How does a small protein grip a surface where greasy side chains lie among exposed backbone groups and scattered charges? It has to cover the nonpolar atoms without leaving polar ones cut off from water and unpaired. That is the problem posed by this site on quinol monooxygenase YgiN, from the Terrabacteria group, where helices run alongside beta strands.

The target sequence: MSRYGMNVKFTAQPGQREALADILLEAAELARPDRDCELYIVHVSDTEPDTIWVNEVWSSKDAHDAALALEETRASIQRAMPLIAGVEAISLLPLGGKGL

The starting design, a 79-residue minibinder that meets the target with its first two helices: SELFEAEGGEPDEFILYLLRIAFEIIAELRERAEAGDEEAERELREWQRYYIMWFERHAHLVAPEEREVFEELYEEARQ

The two are predicted to dock like this:
């Protein structure tokens, strides 16, 4: 199986970017022991005050889908969704790079 | 071109997953509210507002054949 990448742009509700980022950073910490999660980085945009970018690399798409099915992941998403005004996601095929 | 052929999931799969989460939350809260749980009734009204906004912004990203159940919930939430 090829590695699976995903870049997600979250638009937070006005004034909620910090709270949303905190939840996404908790999700990153929950993913840390999962060896199939090779990268999970939460960024805030330097120019767009409501924007968060998440960059993910997984050992496979199946591994990513399995992580989404975990009860802990669903609980995090349930907490996050009221803070989210919009989502744009791009699926990618990682070739490699520093940090992997 | 072959360089642009994706082997990963479609972007709308993630949006569909999020809409499904919201759908399931609303269904659970509705059951609890019908059983008399007043906290669940307040949470249900809040989640219906979030769902209306989410559906209006993202429904165009969901394939038409998958959209119908989410659209029915949207119409119910607006009532």
């Amino acid at each position: 199986m090829s590695r699976y990448g995903m870049n997600v742009k979250f638009t937070a509700q006005p004034g909620q970017r910090e709270a949303l980022a905190d939840i996404l950073l908790e999700a990153a910490e929950l993913a840390r022991p999962d060896r199939d999660c090779e990268l999970y980085i939460v960024h805030v945009s330097d120019t767009e005050p409501d924007t968060i970018w998440v960059n993910e690399v997984w050992s496979s798409k199946d591994a990513h889908d399995a992580a989404l099915a975990l009860e802990e992941t669903r609980a995090s998403i349930q907490r996050a969704m009221p803070l989210i005004a919009g989502v744009e996601a791009i699926s990618l095929l990682p070739l490699g790079g520093k940090g992997l | 071109s072959e360089l642009f052929e994706a082997e990963g999931g479609e972007p709308d799969e993630f949006i569909l997953y999020l809409l499904r989460i919201a759908f399931e939350i609303i269904a659970e809260l509705r059951e609890r509210a019908e059983a008399g749980d007043e906290e669940a009734e307040r949470e249900l009204r809040e989640w219906q507002r979030y769902y209306i906004m989410w559906f209006e912004r993202h429904a165009h990203l969901v394939a038409p054949e998958e959209r119908e159940v989410f659209e029915e919930l949207y119409e119910e939430a607006r009532q």

All structures and binding outcomes here are computed, and none has been tested at the bench. Edits always refer to the binder, and each variant is built from, and compared with, the running best.

Problem: Binder Glu7 has no steady partner, Glu24 forms a salt bridge with target Arg74, and Tyr50 rests on target Pro82. Do p.Glu7Gln, p.Glu24Ile and p.Tyr50Leu make the predicted association less stable?

Solution: Yes, the modeled association is less stable. Binder Leu50 keeps the proline contact, but Ile24 only grazes the arginine, and binder His58 lets go of target Gly86 and Val87. The lost charge pair may contribute, though no edit is isolated. The start remains the running best.

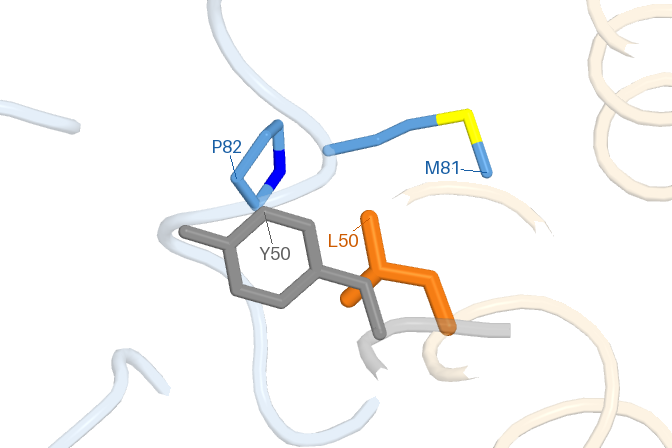
The p.Tyr50Leu edit beside target Met81 and Pro82, with the old side chain gray, the new one orange and target residues blue. Each close-up shows one of several predicted models, with close polar atoms joined by dashes; some don't hold up in repeat predictions, and the text doesn't count them.

Problem: Consider p.Ile21Phe, at a first-helix position touching target Ile77 and Met81. Does it raise, lower or preserve predicted binding?

Solution: It preserves it, and the edit is not kept. The ring adds target Arg74 and Gln78 to its neighbors, while binder Leu18 loses target Ile77. Gain and loss may cancel.

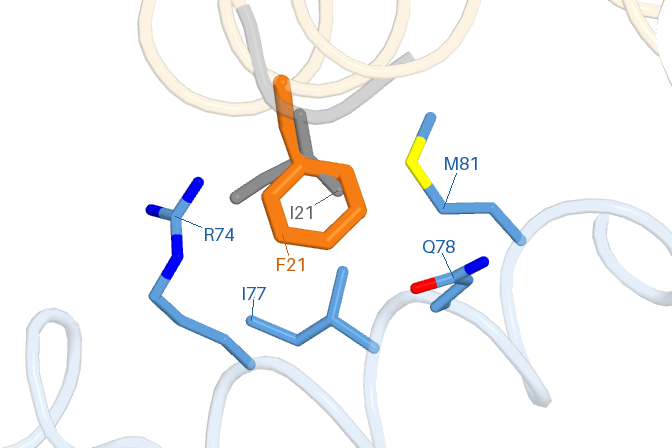
The p.Ile21Phe edit among target Arg74, Ile77, Gln78 and Met81.

Problem: Binder Pro11 brushes target Ala89, Tyr17 lies against target Leu68 and hydrogen-bonds to its backbone, and Leu18 touches target Ile77 and Val87. Might a variant with p.Pro11Ala, p.Tyr17His and p.Leu18Ala be expected to bind more poorly?

Solution: Yes, poorer binding is expected, so the start stays. Binder His17 keeps the hydrogen bond and Ala11 settles on target Ala89, but Ala18 trades both partners for target Met81. The binder shifts, and its Glu13 loses a salt bridge to target Lys61. Shrinking the leucine may help unseat the helix.

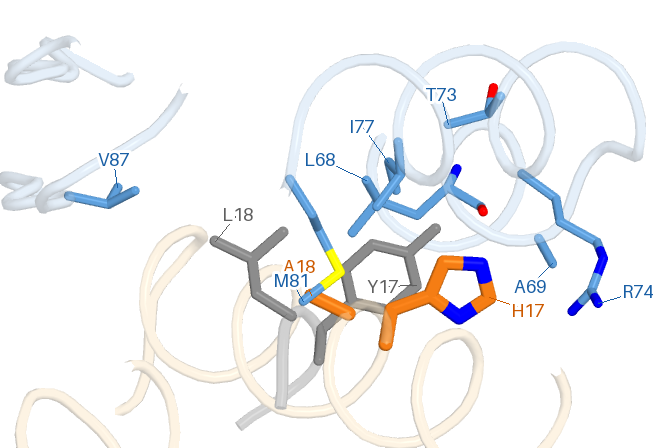
The p.Tyr17His and p.Leu18Ala edits near target Leu68, Ile77, Met81 and Val87.

Problem: Binder Glu10 grazes target Ser91, Glu24 pairs with target Arg74, and His58 touches target Gly86 and hydrogen-bonds to the Val87 backbone. True or false: p.Glu10Ala, p.Glu24Asp and p.His58Thr would boost predicted affinity.

Solution: False; predicted affinity stays level, and the start is retained. Binder Asp24 keeps the salt bridge and Ala10 sits against target Ser91, while Thr58 finds no lasting partner. Other contacts come and go, so gains may offset the missing histidine.

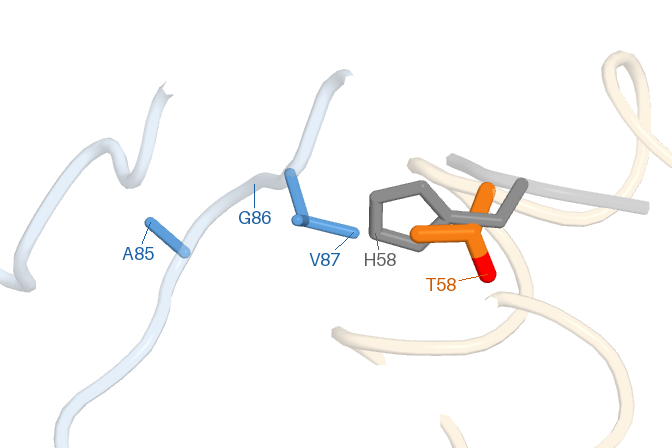
The p.His58Thr edit beside target Ala85, Gly86 and Val87.

Problem: Binder Met53, in the second helix, leans on target Ala85. Does p.Met53Arg make the modeled association less stable?

Solution: Yes, predicted stability falls, and the edit is dropped. The arginine holds no steady contact. Binder Tyr51 gains a hydrogen bond to the backbone of target Met81, but binder Tyr50 and His58 lose their contacts, suggesting a cost spread along the helix.

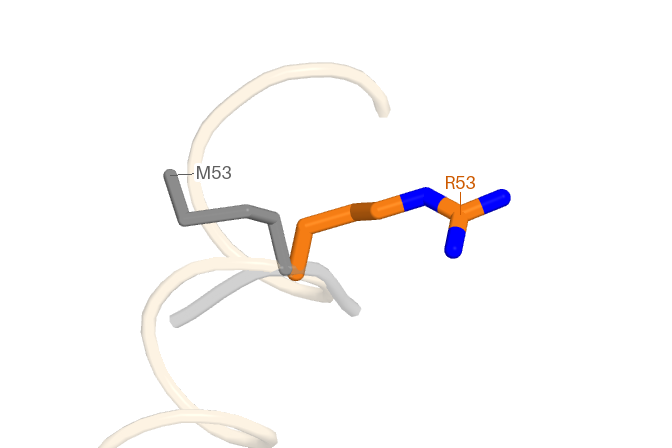
The p.Met53Arg edit, with the old binder laid onto the new pose and no target residue near enough to draw.

Problem: Consider p.Ala6Ser, p.Ile21Phe and p.Trp54Phe. Binder Ala6 has no steady partner, Ile21 touches target Ile77 and Met81, and Trp54 covers target Met81, Ile84 and Val87, hydrogen-bonding to the Ile84 backbone. Is predicted binding raised, lowered or preserved?

Solution: It is raised greatly in the model, and this variant becomes the running best, carrying all three edits forward. Binder Phe21 spans target Arg74, Ile77 and Gln78, Phe54 keeps only target Met81, and binder Ser6 stays free. Since p.Ile21Phe alone changes little, the smaller ring at 54 may let the helices seat better, but no single edit can take the credit.

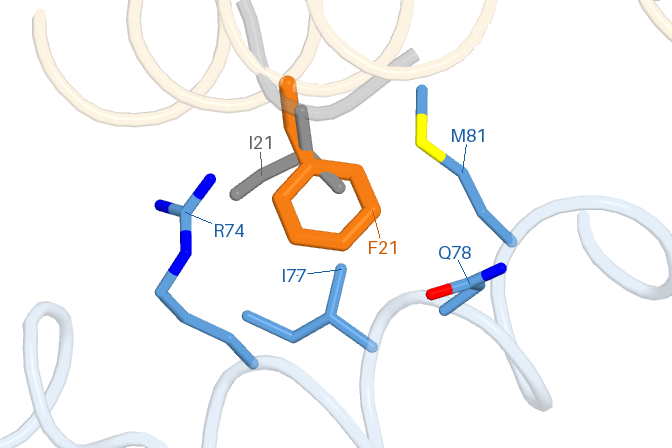
The p.Ile21Phe edit against target Arg74, Ile77, Gln78 and Met81.

Problem: Binder Met53 still rests on target Ala85. Might the p.Met53Val variant be expected to bind more poorly?

Solution: Yes, weaker binding is predicted, and methionine stays. The contact disappears with no other contact changing. Valine is probably too short to reach, and its branched side chain is less at home in a helix.

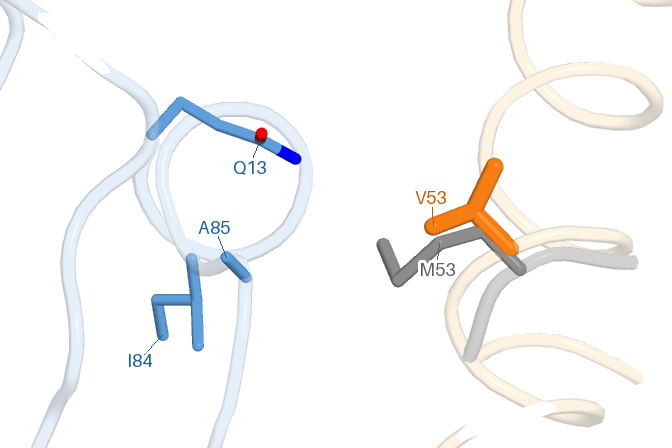
The p.Met53Val edit near target Gln13, Ile84 and Ala85.

Problem: Binder Phe54 sits against target Met81. True or false: p.Phe54Leu would boost computed affinity.

Solution: False; computed affinity stays level, and phenylalanine is retained. Leucine touches the same methionine, suggesting that an aromatic ring is optional here. The pose shifts, with binder Ile15 gaining target Glu88 and Ala89 while binder Phe14 loses target Phe10 and Val87.

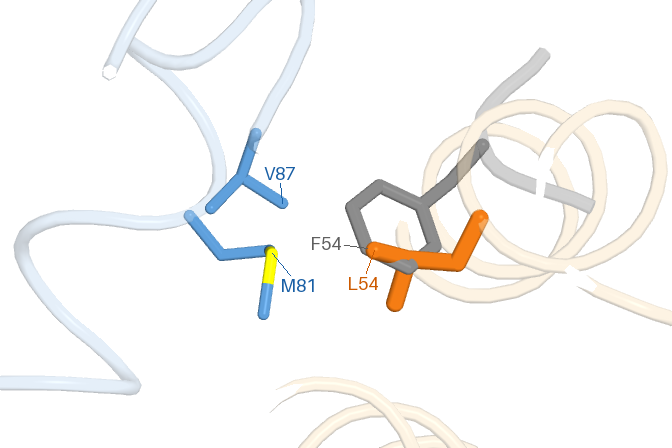
The p.Phe54Leu edit beside target Met81 and Val87.

Problem: At that same contact with target Met81, does p.Phe54His make the predicted association less stable?

Solution: Yes, far less stable in the model, and the edit is discarded. Histidine leaves the methionine and only skims target Val87, while binder Tyr50 slips from target Pro82 to Ile84. A polar ring probably gives up water here and gets little in return.

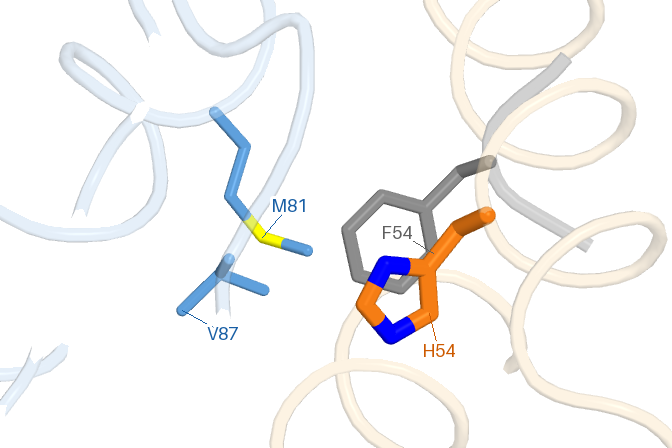
The p.Phe54His edit beside target Met81 and Val87.

Problem: Consider p.Glu5Gly, p.Met53Arg and p.Glu66Leu. The glutamates, in a loop and the third helix, have no steady target contact, and the methionine touches target Ala85. Do the edits raise, lower or preserve modeled binding?

Solution: They preserve it, and the running best stands. None of the new residues holds on to the target. The contacts do not explain why this variant tolerates an arginine that hurts the starting design.

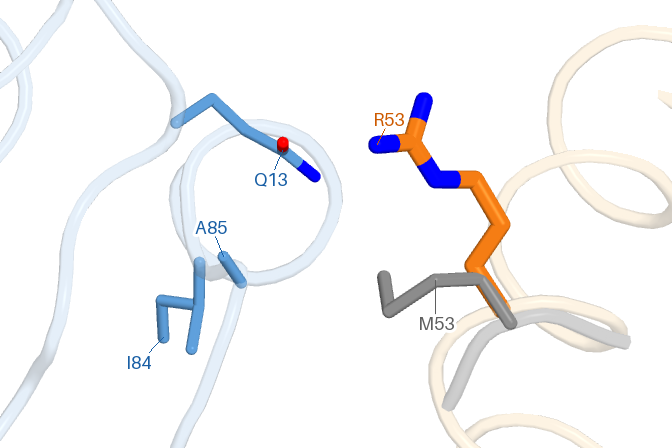
The p.Met53Arg edit near target Gln13, Ile84 and Ala85.

Problem: Binder Phe14 nestles among target Met6, Phe10, Val87 and Ala89. Binder Tyr50 covers target Met81 and Pro82 and hydrogen-bonds to the backbones of Met81 and Ile84. Binder Arg57 lies over target Ala85 and Gly86, bonding to the Ala85 backbone. Might p.Phe14Trp, p.Tyr50Asp and p.Arg57His be expected to weaken binding?

Solution: Yes, far poorer binding is expected, and none is kept. The variant cannot be placed reliably on the target, so its contacts are unknown. Crowding by tryptophan or the loss of hydrogen bonds could each contribute.

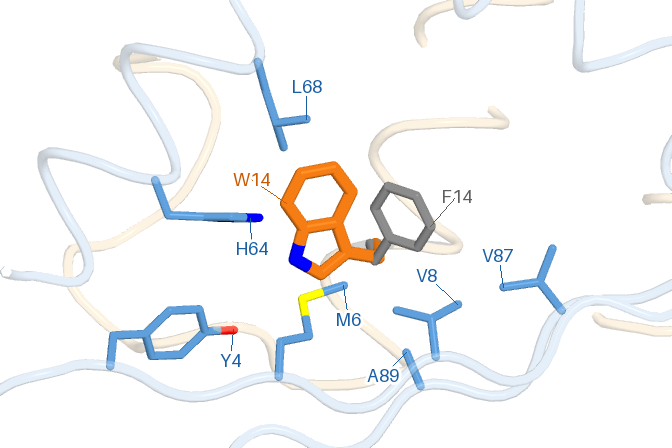
The p.Phe14Trp edit, with the variant laid onto the earlier pose, near target Met6, Val8, Leu68, Val87 and Ala89.

Problem: Binder Tyr17 touches target Leu68 and Ile77 and bonds to the Leu68 backbone. Binder Phe21 spans target Arg74, Ile77 and Gln78, and binder Ala22 brushes target Met81. True or false: p.Tyr17Ile, p.Phe21Tyr and p.Ala22Ile would boost predicted affinity.

Solution: False; predicted affinity goes down, and the running best holds. Binder Tyr21 takes over the backbone bond and Ile22 reaches target Met81, but Ile17 hardly meets target Leu68. Moving the hydrogen bond may not make up for the lost ring at 17.

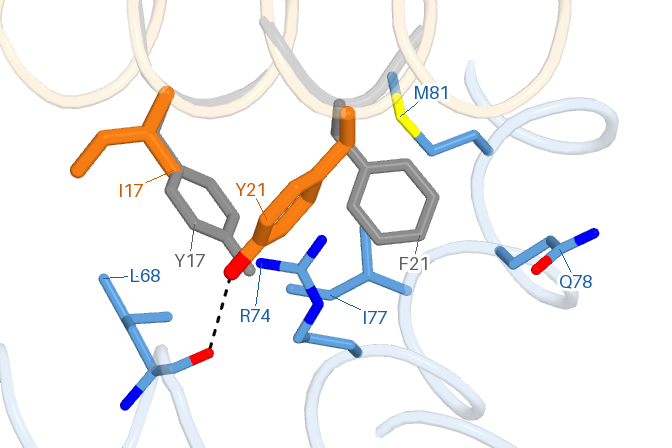
The p.Phe21Tyr and p.Tyr17Ile edits among target Leu68, Arg74, Ile77, Gln78 and Met81.

Problem: Binder Gly8 grazes target Ser91, Phe54 touches target Met81, and His58 meets target Gly86 and bonds to the Val87 backbone. Do p.Gly8Glu, p.Phe54Trp and p.His58Tyr make the computed association less stable?

Solution: Yes, computed stability drops, and the variant is set aside. Binder Trp54 regains target Ile84 and Val87 without its earlier hydrogen bond. Binder Tyr58 keeps only the backbone bond, Glu8 is unengaged, and Arg57 no longer lies against target Ala85 and Gly86. The bulkier rings may prop the helix away.

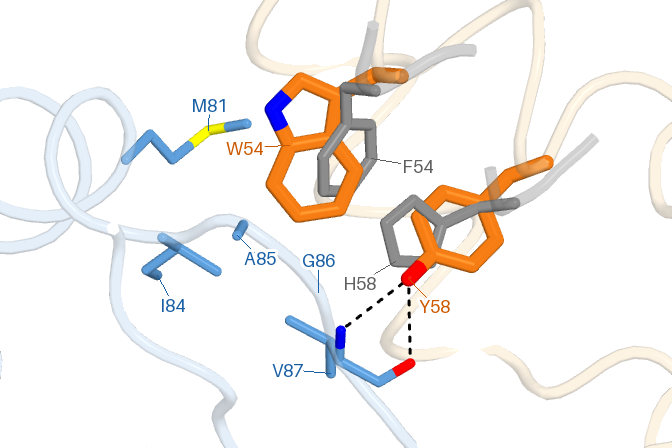
The p.Phe54Trp and p.His58Tyr edits along target Met81, Ile84, Ala85, Gly86 and Val87.

Problem: Consider p.Gly8Met, p.Tyr50Asn and p.Met53Arg. The glycine skims target Ser91, the tyrosine engages target Met81, Pro82 and Ile84, and the methionine touches target Ala85. Is predicted binding raised, lowered or preserved?

Solution: Predicted binding is lowered sharply, and nothing carries forward. All three new side chains make only glancing contacts, although binder Arg57 gains a salt bridge to target Glu88. Losing the tyrosine's ring and hydrogen bonds is a plausible cause, but it is not isolated here.

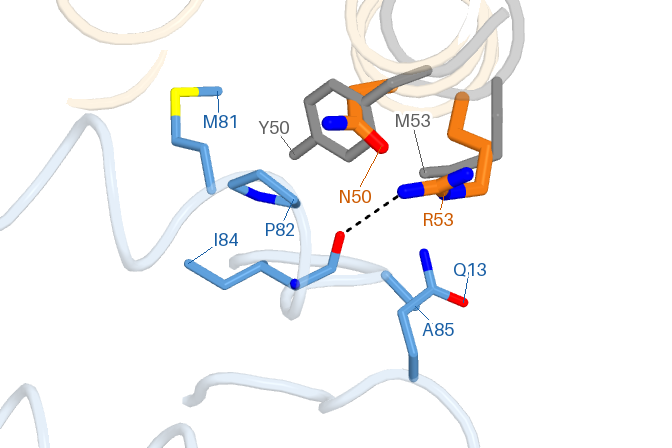
The p.Tyr50Asn and p.Met53Arg edits near target Gln13, Met81, Pro82, Ile84 and Ala85.

Problem: Binder Pro11, in the loop before the first helix, has no steady target contact in the running best. Might the p.Pro11Gln variant be expected to bind more poorly?

Solution: No; it is predicted to bind better and becomes the running best. Glutamine has no steady partner either, so contacts do not explain the gain. Removing proline may relax the loop.

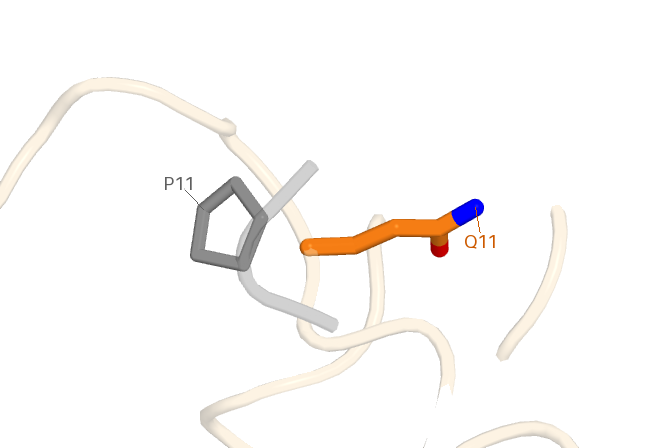
The p.Pro11Gln edit, with the old binder laid onto the new pose and no target residue near enough to draw.

Problem: Binder Tyr50 still covers target Met81 and Pro82 and bonds to the backbones of Met81 and Ile84. True or false: p.Tyr50Glu would boost modeled affinity.

Solution: False; modeled affinity falls steeply, and tyrosine stays. Glutamate retains only the proline contact. It probably suffers because it lacks the broad ring and cannot donate a hydrogen bond to a backbone carbonyl.

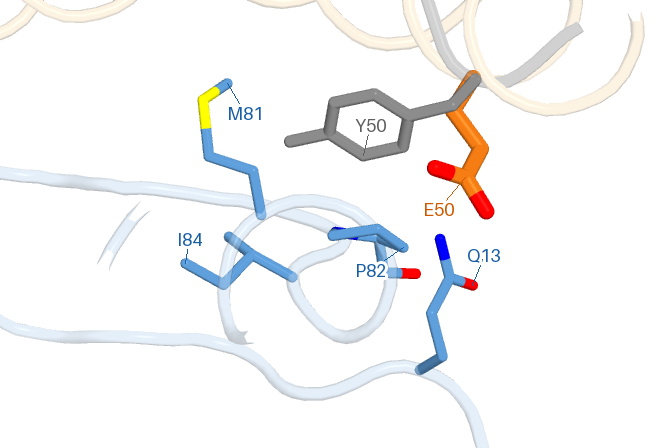
The p.Tyr50Glu edit near target Gln13, Met81, Pro82 and Ile84.

The overall best carries p.Ala6Ser, p.Pro11Gln, p.Ile21Phe and p.Trp54Phe. It is predicted to bind far better than the start, with a confidently modeled interface.

Its sequence: SELFESEGGEQDEFILYLLRFAFEIIAELRERAEAGDEEAERELREWQRYYIMFFERHAHLVAPEEREVFEELYEEARQ

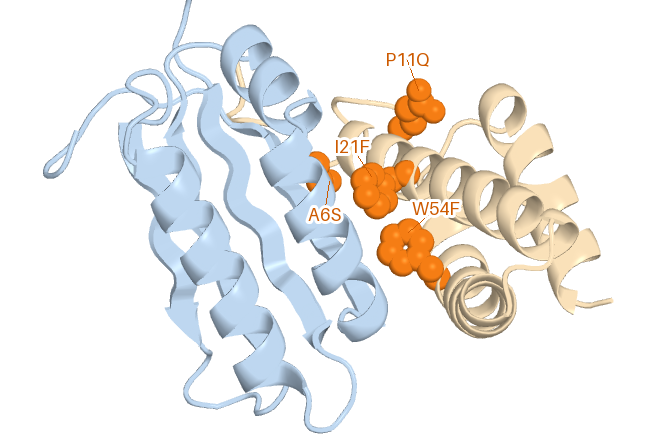
The final complex, with the target pale blue, the binder pale orange and side chains that differ from the start as orange spheres.

The predictions favor a binder with a nonpolar face edged by hydrogen bonds to the target's backbone. On the binder's first helix, Phe14, Ile15, Leu18 and Phe21 cover a patch that includes target Ile77, Met81 and Val87. Binder Tyr17 bonds to target Leu68, and an acidic side chain at binder position 24 pairs with target Arg74. Support for these choices comes mostly from contacts and combined edits.

The evidence is firmer on the binder's second helix, where Trp47, Arg57 and His58 flank the positions tested singly. Position 50 favors tyrosine, offering both ring and hydroxyl. Position 54 favors a moderately sized nonpolar side chain, phenylalanine or leucine. Methionine is the safest choice at 53, and in the loop glutamine is preferred to proline at 11. The predictions argue against histidine at 54, valine at 53 and smaller polar or acidic residues at 50, and, more tentatively, against trimming positions 17 and 18 or enlarging the rings at 14, 54 and 58.